Scientist: The target is an iron-binding zinc finger CDGSH type domain-containing protein from the Terrabacteria group: MSEHCTIRMETNGPYLVTGPATILDADGREHLVLDGHTVKLCRCGHSANKPFCDSTHRRVDFVSRPSFEPEEPR

The starting antibody Fv, numbered sequentially along each chain, is: VH: QITLKESGPTLVKPTQTLTLTCTFSGFSLSTGLEGVSWIRQPPGKALEWLASIFRKDLKENNPSLKSRLTVTKDTSKNQVVLTMTNMDPVDTATYYCARVPVGIYNSETFDVWGQGTLVTVSS VL: DIQMTQSPSSLSTSVGDRVTITCRASQGIFDSLAWYQQKPGKAPKLLIYAADSLESGVASRFSGSGSGTDFTFTISSLQPEDVATYFCQQFHSSPFTFGQGTKLEIK

The two are predicted to dock like this:
């Protein structure tokens, strides 16, 4: 039970947070992510249910491929 | 109470265009975050998601049906309309409309369904 | 497209028995899986979302588990009103896809 949470950035999509984790809003209110559960957080900025993803990234054709490696020069 | 009901023709000939209307109550597509989806079920076969529509003009169609599908809405009447062109006997199915809920872990599920309408495509 | 494969395709068992149905996704879907019940001539009813979360108003004898690709749906003690076909659905990515169903009958 000492596993870390995982945060994955989906290509063209949300952050995926796999618990255990506690997410805090700006007022310090908590959202618990239980062990093995996954919550999706908005990355496209267009969700109507922020901070949570509502799949709007697919409907606005959001384009983003985050990487810890620099993009190769053209 | 949330309800949805499908209406439209039950028999169409091959090549004709199908138009189905979903009339719903208990939620709104003008100000609400819920969606409406169309799902079909050929007799004895699996359900197939067709399209979803949300507030404003946010919508998504199943790419396997490409340009055959158009989904539109009239938010003042609480109606969503599915139009499907070039009908073929393989399109014979029960057509459902269903609500897409607002939630953290249940968006893109279908939590309340209409009773469905059987559409037969036959000469 | 993500294919959803259910097992078994049909099942006949007795009232009070424990029922187990499995669903396998062709690729990882995290916990983005729902289970539906469909009685003959009726529309589907959502029972479970997020693999293990019971929809409001659904009897506690229904449960689900799993993540990734392998999922299990359980009825702890079968009741006569549970005769139906059960479907899984992935809602990880579009197009959203359903399993072929498992028909449950009572002996």
């Amino acid at each position: 039970m000492s596993e870390h949470c995982t945060i994955r950035m989906e290509t063209n999509g949300p952050y995926l947070v796999t618990g255990p984790a506690t997410i805090l809003d700006a007022d310090g209110r908590e959202h618990l992510v239980l062990d093995g559960h996954t919550v999706k957080l908005c990355r496209c900025g267009h969700s109507a249910n922020k901070p949570f993803c509502d799949s709007t990234h697919r409907r606005v054709d959001f384009v983003s491929r985050p990487s810890f490696e620099p993009e190769e020069p053209r | 109470q949330i309800t949805l009901k499908e209406s439209g023709p039950t028999l169409v000939k091959p090549t004709q265009t199908l138009t189905l209307t979903c009339t719903f109550s208990g939620f709104s597509l003008s100000t609400g975050l819920e969606g409406v989806s169309w799902i079909r079920q050929p007799p004895g076969k699996a359900l197939e998601w067709l399209a979803s529509i949300f507030r404003k003009d946010l919508k998504e169609n199943n790419p396997s049906l490409k340009s055959r599908l158009t989904v539109t809405k009239d938010t003042s009447k609480n109606q969503v309309v599915l139009t499907m062109t070039n009908m073929d006997p393989v399109d014979t199915a029960t057509y459902y409309c269903a609500r897409v809920p607002v939630g953290i872990y249940n968006s893109e599920t279908f939590d309340v369904w209409g009773q469905g309408t059987l559409v037969t495509v036959s000469s | 497209d993500i294919q959803m494969t259910q097992s078994p395709s049909s099942l006949s068992t007795s009232v009070g028995d424990r029922v187990t149905i499995t669903c396998r996704a062709s690729q990882g879907i995290f916990d983005s899986l729902a289970w539906y019940q469909q009685k003959p001539g009726k529309a589907p009813k959502l029972l479970i979302y997020a693999a293990d979360s019971l929809e409001s108003g659904v009897a506690s004898r229904f449960s689900g588990s799993g993540s990734g690709t392998d999922f299990t749906f359980t009825i702890s003690s079968l009741q006569p009103e549970d005769v139906a076909t059960y479907f899984c659905q992935q809602f990880h990515s579009s197009p959203f896809t359903f399993g072929q169903g498992t028909k449950l009958e009572i002996k």

Colleague: All structures and binding outcomes here are computed predictions, not measurements.

Scientist: In the first round, is VL F30Y/F91Y likely to strengthen binding?

Colleague: Yes, likely, and both substitutions carry forward. In CDR-L1, VL Y30 rests against target L16 and T38 as the phenylalanine does, while VL 91 in CDR-L3 still only grazes target K40. Each ring gains a hydroxyl, but the unchanged contacts don't explain the improvement.

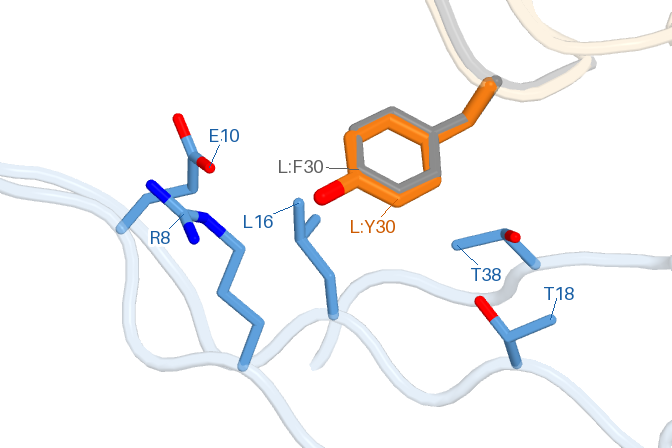
VL F30Y near target L16 and T38, with the old side chain gray, the new one orange and target residues blue. In every panel, a dashed line is a polar contact in that particular model; a bond that most other predictions lack is treated as absent in the text.

Scientist: Is the VL D31G/D52N variant worse at binding than the best design so far?

Colleague: Yes, it is predicted to be worse. VL D31 hydrogen-bonds to the backbone of target T38, and VL D52 in CDR-L2 to target H37. The variant cannot be placed reliably, so disruption of those bonds by removing both carboxylates is only a plausible explanation.

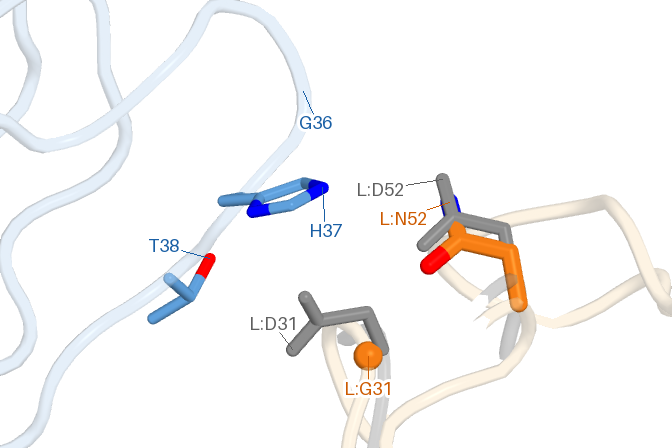
VL D31G/D52N beside target G36, H37 and T38.

Scientist: How would binding shift with VL Y30N/D52E?

Colleague: It would likely weaken greatly. Asparagine removes the ring lying against target L16 and T38, and glutamate lengthens the side chain that bonds to target H37. Either could spoil the fit, but the new contacts are uncertain.

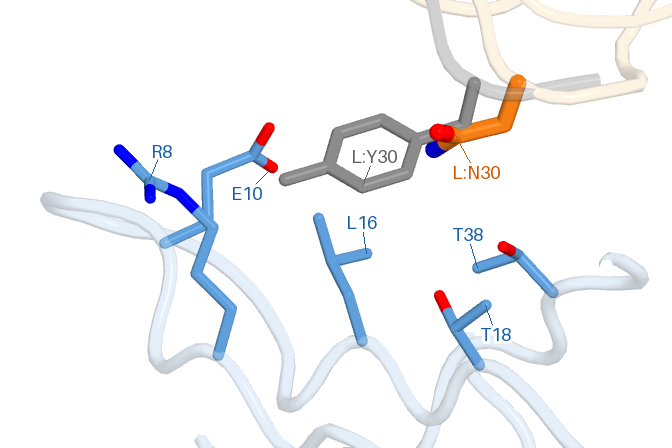
VL Y30N with target L16, T18 and T38.

Scientist: Would you call VH R55Y/Y105N a stronger or weaker binder?

Colleague: Weaker, by prediction. VH R55 in CDR-H2 only brushes target H46 and A48, whereas VH Y105 in CDR-H3 hydrogen-bonds to target H31 and nestles against H31, T38 and V39. Losing that ring seems costly, though there is no dependable pose and the substitutions aren't separated.

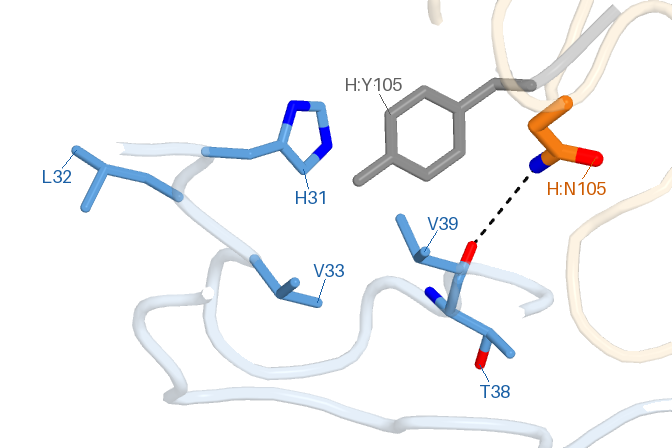
VH Y105N among target H31, T38 and V39.

Scientist: Is VH L33G/VL S93N likely to strengthen binding?

Colleague: Yes, the predicted gain is large, and both are kept. VH L33 in CDR-H1 leans on target A48, while glycine just skims A48 and D54. VL N93 lightly meets target R58, where serine has no stable contact.

Elsewhere, VH R55 now settles against target A48 and forms a salt bridge with D54, and VH V102 meets target N49. Removing the leucine may let neighboring loops approach, but neither substitution can take sole credit.

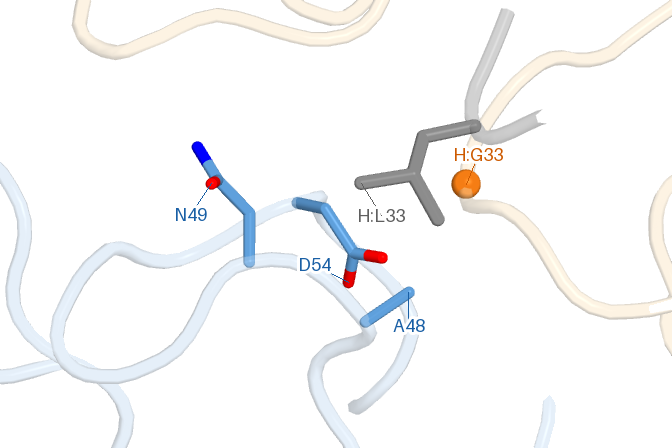
VH L33G near target A48, N49 and D54.

Scientist: Does VH E60R bind worse than the best design so far?

Colleague: Yes, far worse in the prediction. VH E60 in CDR-H2 forms salt bridges with target R58 and R59. The variant's placement is uncertain, but putting a positive charge beside those arginines probably turns attraction into repulsion.

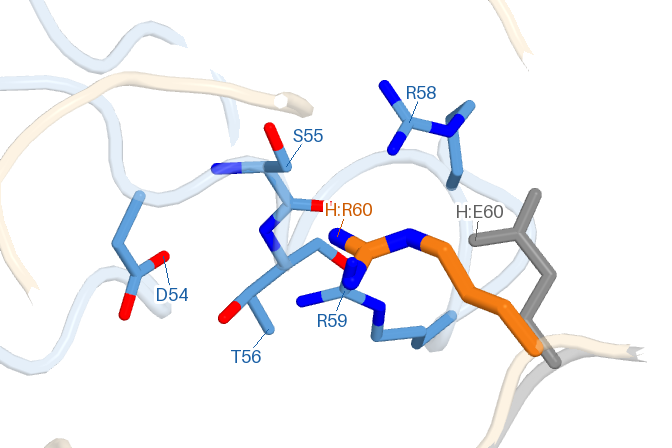
VH E60R laid onto the earlier design's pose, near target R58 and R59.

Scientist: What happens to binding if the binder takes on VL Y30S/S94A?

Colleague: It likely weakens. VL S30 loses the ring's contact with target L16 and only grazes T38. In CDR-L3, VL A94 keeps little of the serine's contact with target R58. Both smaller side chains seem to cover the target less well.

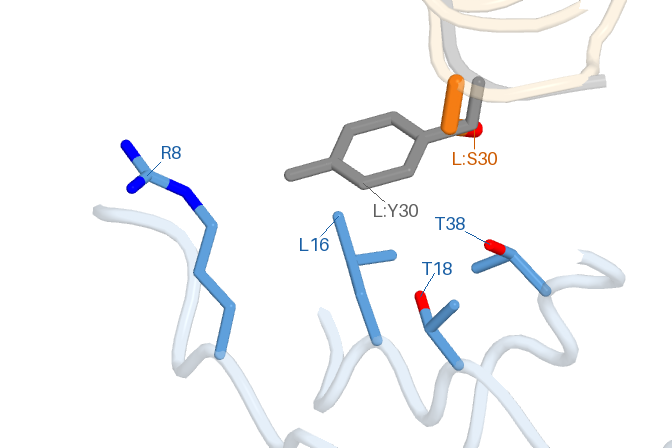
VL Y30S beside target L16 and T38.

Scientist: Would VH F54Y/Y105F make a stronger or weaker binder?

Colleague: A weaker one is expected. VH Y54 in CDR-H2 stays against target R59 and adds a hydrogen bond to it. VH F105 still touches target H31 and V39, but loses the hydrogen bond to H31 and the contact with T38. The backbone bond from VH G103 to target N49 also disappears. The hydroxyl removed may matter more than the one added.

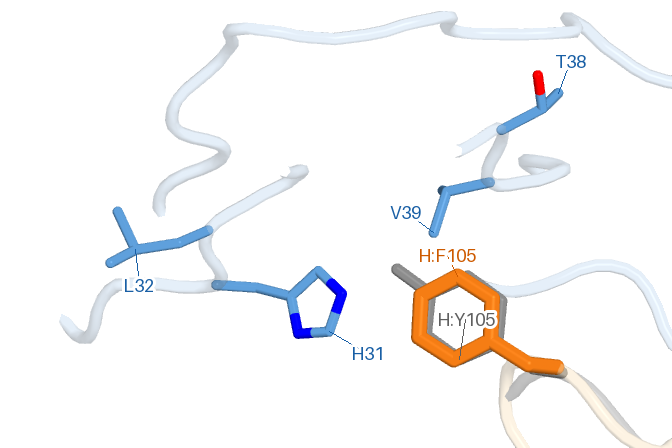
VH Y105F with target H31, T38 and V39.

Scientist: Is VH E108R likely to strengthen binding?

Colleague: No, it probably weakens it severely. VH E108 in CDR-H3 sits against target S55 and pairs with the charge of target R59. No reliable pose emerges with arginine, but the result suggests that this basic patch needs an acidic partner here too.

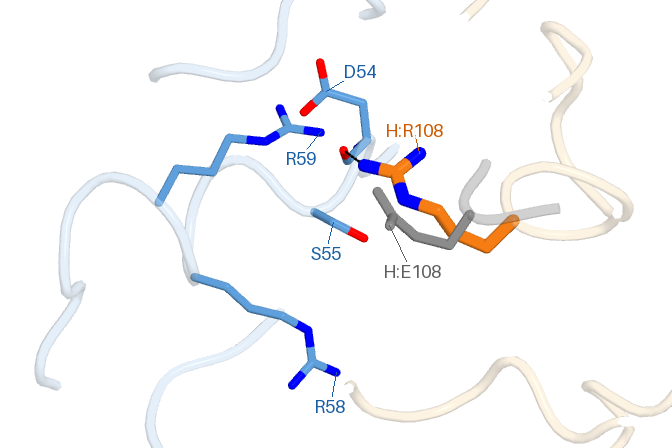
VH E108R near target S55, R58 and R59.

Scientist: In the next round, is VH S107H/VL D52A worse than the best design so far?

Colleague: No, their predicted binding is comparable, and the pair isn't kept. VH S107 in CDR-H3 only brushes target C53 and D54, while histidine lies against D54 and hydrogen-bonds to its backbone. VL A52 gives up the bond to target H37.

VH E108 gains a hydrogen bond to target S55 and a salt bridge with R58, but VH G103 loses its bond to target N49, and VL S94 its packing against target R58. Gains and losses may cancel.

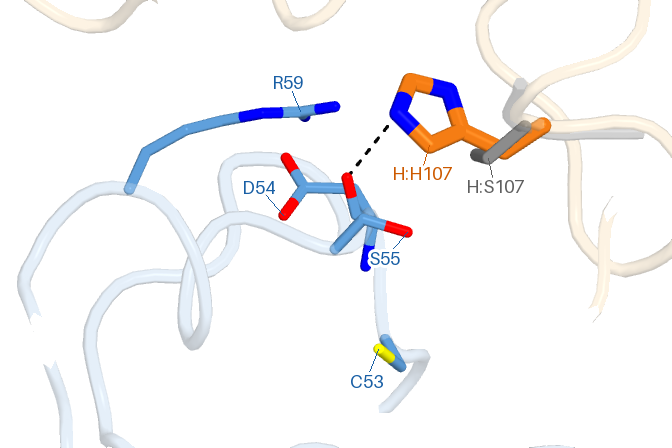
VH S107H beside target C53 and D54.

Scientist: How would binding respond to VH S107D/VL D31I?

Colleague: It would probably not shift, so neither is adopted. VH D107 goes beyond the serine's light touch, forming a salt bridge with target K40, contacting D54 and hydrogen-bonding to S55. VL I31 trades the bond to target T38's backbone for contact with H37. That trade may offset the new polar interactions.

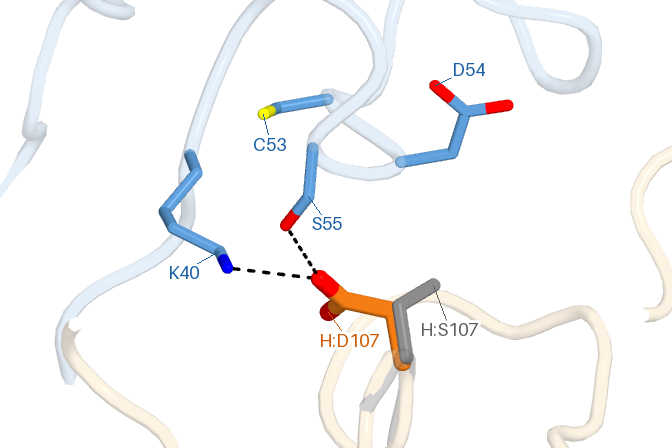
VH S107D among target K40, D54 and S55.

Scientist: With VH G32Y/E60T, would you call the result stronger or weaker?

Colleague: Much weaker, as modeled. VH G32 in CDR-H1 skims target A48, and a tyrosine might crowd that spot. Threonine cannot replace the salt bridges from VH E60 to target R58 and R59. Without a trustworthy pose, both explanations remain tentative.

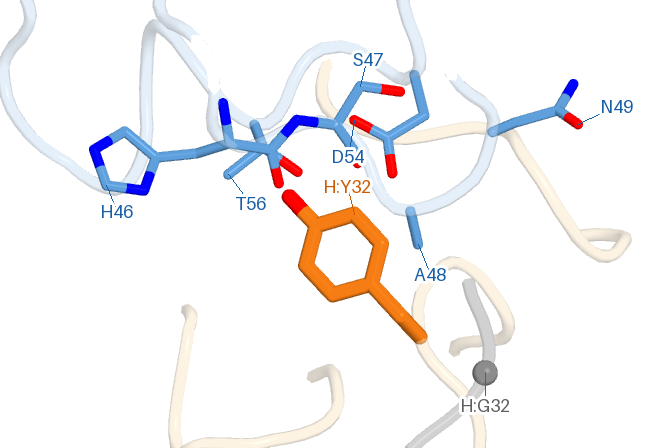
VH G32Y superimposed on the earlier design's pose, near target S47, A48 and N49.

Scientist: Is VH L58E/S107K likely to improve binding?

Colleague: No, it probably weakens it greatly. VH L58 in CDR-H2 covers target T56 and R59; glutamate leaves T56 but adds a salt bridge with R59. VH K107 makes fuller contact with target C53 and D54 than serine does.

However, the salt bridges from VH R55 to target D54 and from VH E60 to target R59 vanish, as does the VH G103 bond to target N49. The new charges may compete with established pairings.

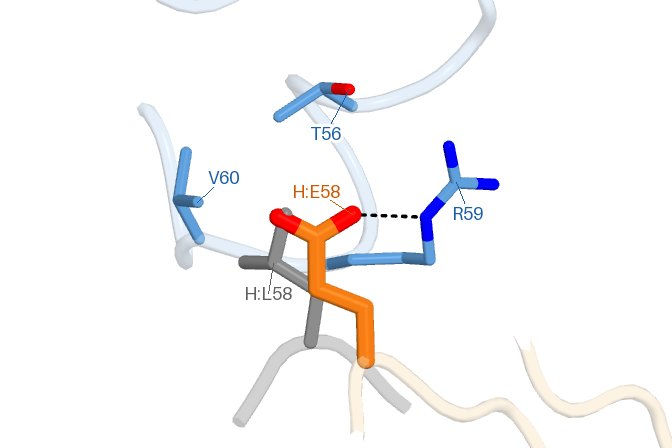
VH L58E with target T56, R59 and V60.

Scientist: Is VH L58W worse at binding than the best design so far?

Colleague: No, they're predicted to be comparable, and leucine stays. Tryptophan preserves the contacts with target T56 and R59 and also reaches V60. There seems to be room for a larger hydrophobic group, without a clear benefit.

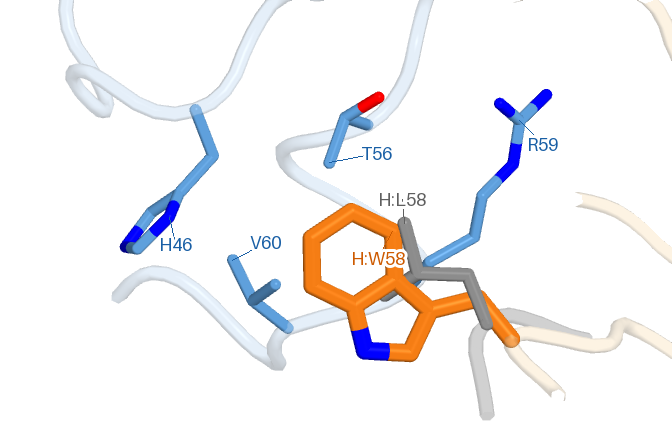
VH L58W beside target T56, R59 and V60.

Scientist: How would binding shift with VL Y30R/S32G?

Colleague: It would likely weaken. VL R30 keeps contact with target T38 but loses L16 and brings a positive charge close to target R8. Glycine removes the hydrogen bond from VL S32 to target K40, and VL S94 and F96 no longer rest against target R58. Repulsion and lost contacts could both contribute.

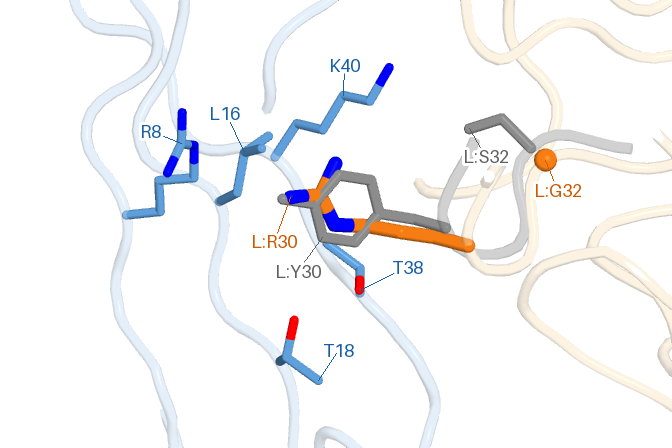
VL Y30R/S32G near target R8, L16, T38 and K40.

Scientist: Would VL S94T give a stronger or weaker binder?

Colleague: Neither; predicted binding is much as before, so serine remains. The branched threonine makes less contact with target R58. VH E60 fits more closely against target R58 and R59, while VH L58 loses target T56, suggesting a rearrangement with no net gain.

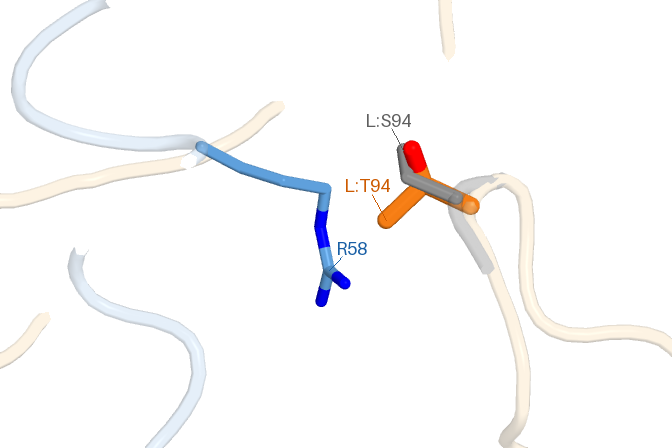
VL S94T next to target R58.

Scientist: Is VH E60T/VL Y30T likely to strengthen binding?

Colleague: No, a large loss is predicted. VH T60 touches target R59 but lacks the glutamate's salt bridges, and VL T30 retains target T38 without L16. VL N93 and the VL H92 backbone gain hydrogen bonds to target R58, while VL S94 loses its packing there and VH L58 leaves target T56. The new bonds apparently cannot make up for the missing charge and packing.

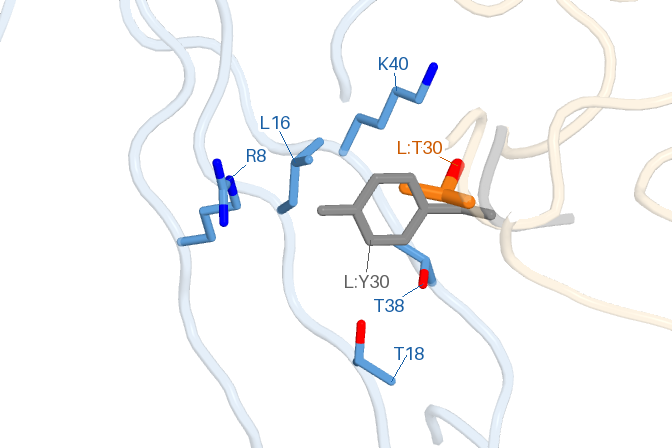
VL Y30T with target L16, T38 and K40.

Scientist: Is the VL F96L variant worse than the best design so far?

Colleague: No, it's predicted to bind better, and it is kept. VL F96 in CDR-L3 lies against target R58, whereas leucine has no lasting target contact. Meanwhile, VH E108 gains a salt bridge with target R58 and a hydrogen bond to S55. Removing the ring may free that arginine to pair with the glutamate.

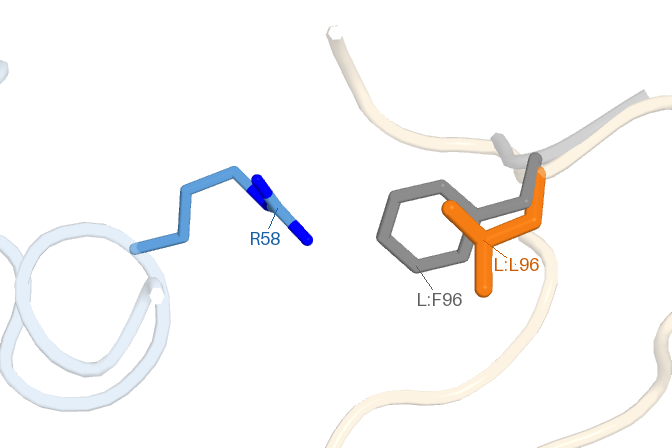
VL F96L beside target R58.

Scientist: Which design is best overall?

Colleague: The one carrying VH L33G and VL F30Y/F91Y/S93N/F96L: VH: QITLKESGPTLVKPTQTLTLTCTFSGFSLSTGGEGVSWIRQPPGKALEWLASIFRKDLKENNPSLKSRLTVTKDTSKNQVVLTMTNMDPVDTATYYCARVPVGIYNSETFDVWGQGTLVTVSS VL: DIQMTQSPSSLSTSVGDRVTITCRASQGIYDSLAWYQQKPGKAPKLLIYAADSLESGVASRFSGSGSGTDFTFTISSLQPEDVATYFCQQYHNSPLTFGQGTKLEIK

It is predicted to bind far better than the start, with moderate confidence in the modeled interface.

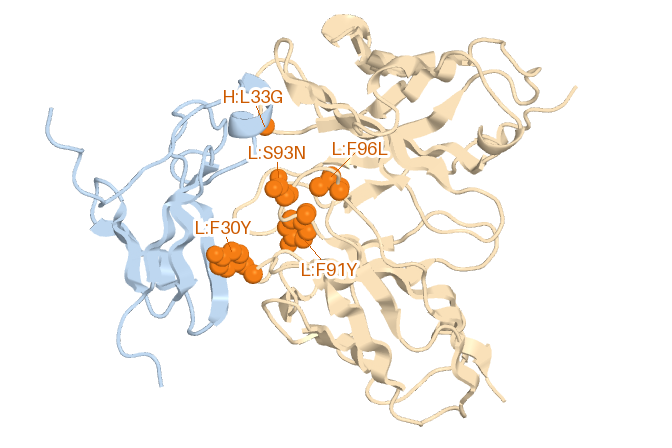
The whole final complex, with the target pale blue, the binder pale orange and side chains that differ from the start as orange spheres.

Scientist: So what does this target want from a binder?

Colleague: Most clearly, the predictions favor acidic side chains at VH 60 and 108, facing target R58 and R59. Around them, they favor hydrophobic packing from VH F54 and L58, and leucine over phenylalanine at VL 96. Glycine at VH 33, together with VL N93, is also favored, possibly because it lets the basic VH R55 reach target D54.

Along the target's strands, the preferred designs have tyrosine at VL 30 against target L16 and T38, and at VH 105 against target H31, T38 and V39. Short polar side chains at VL 31, 32 and 52 supply hydrogen bonds. These preferences come from paired substitutions, so each is less certain.

The predictions argue against reversing either key acidic charge, neutralizing VH E60, or replacing those tyrosines with small polar residues. Extra contacts at VH 58 or 107 bring no predicted gain in these variants, so a new contact should be weighed against what is lost around it.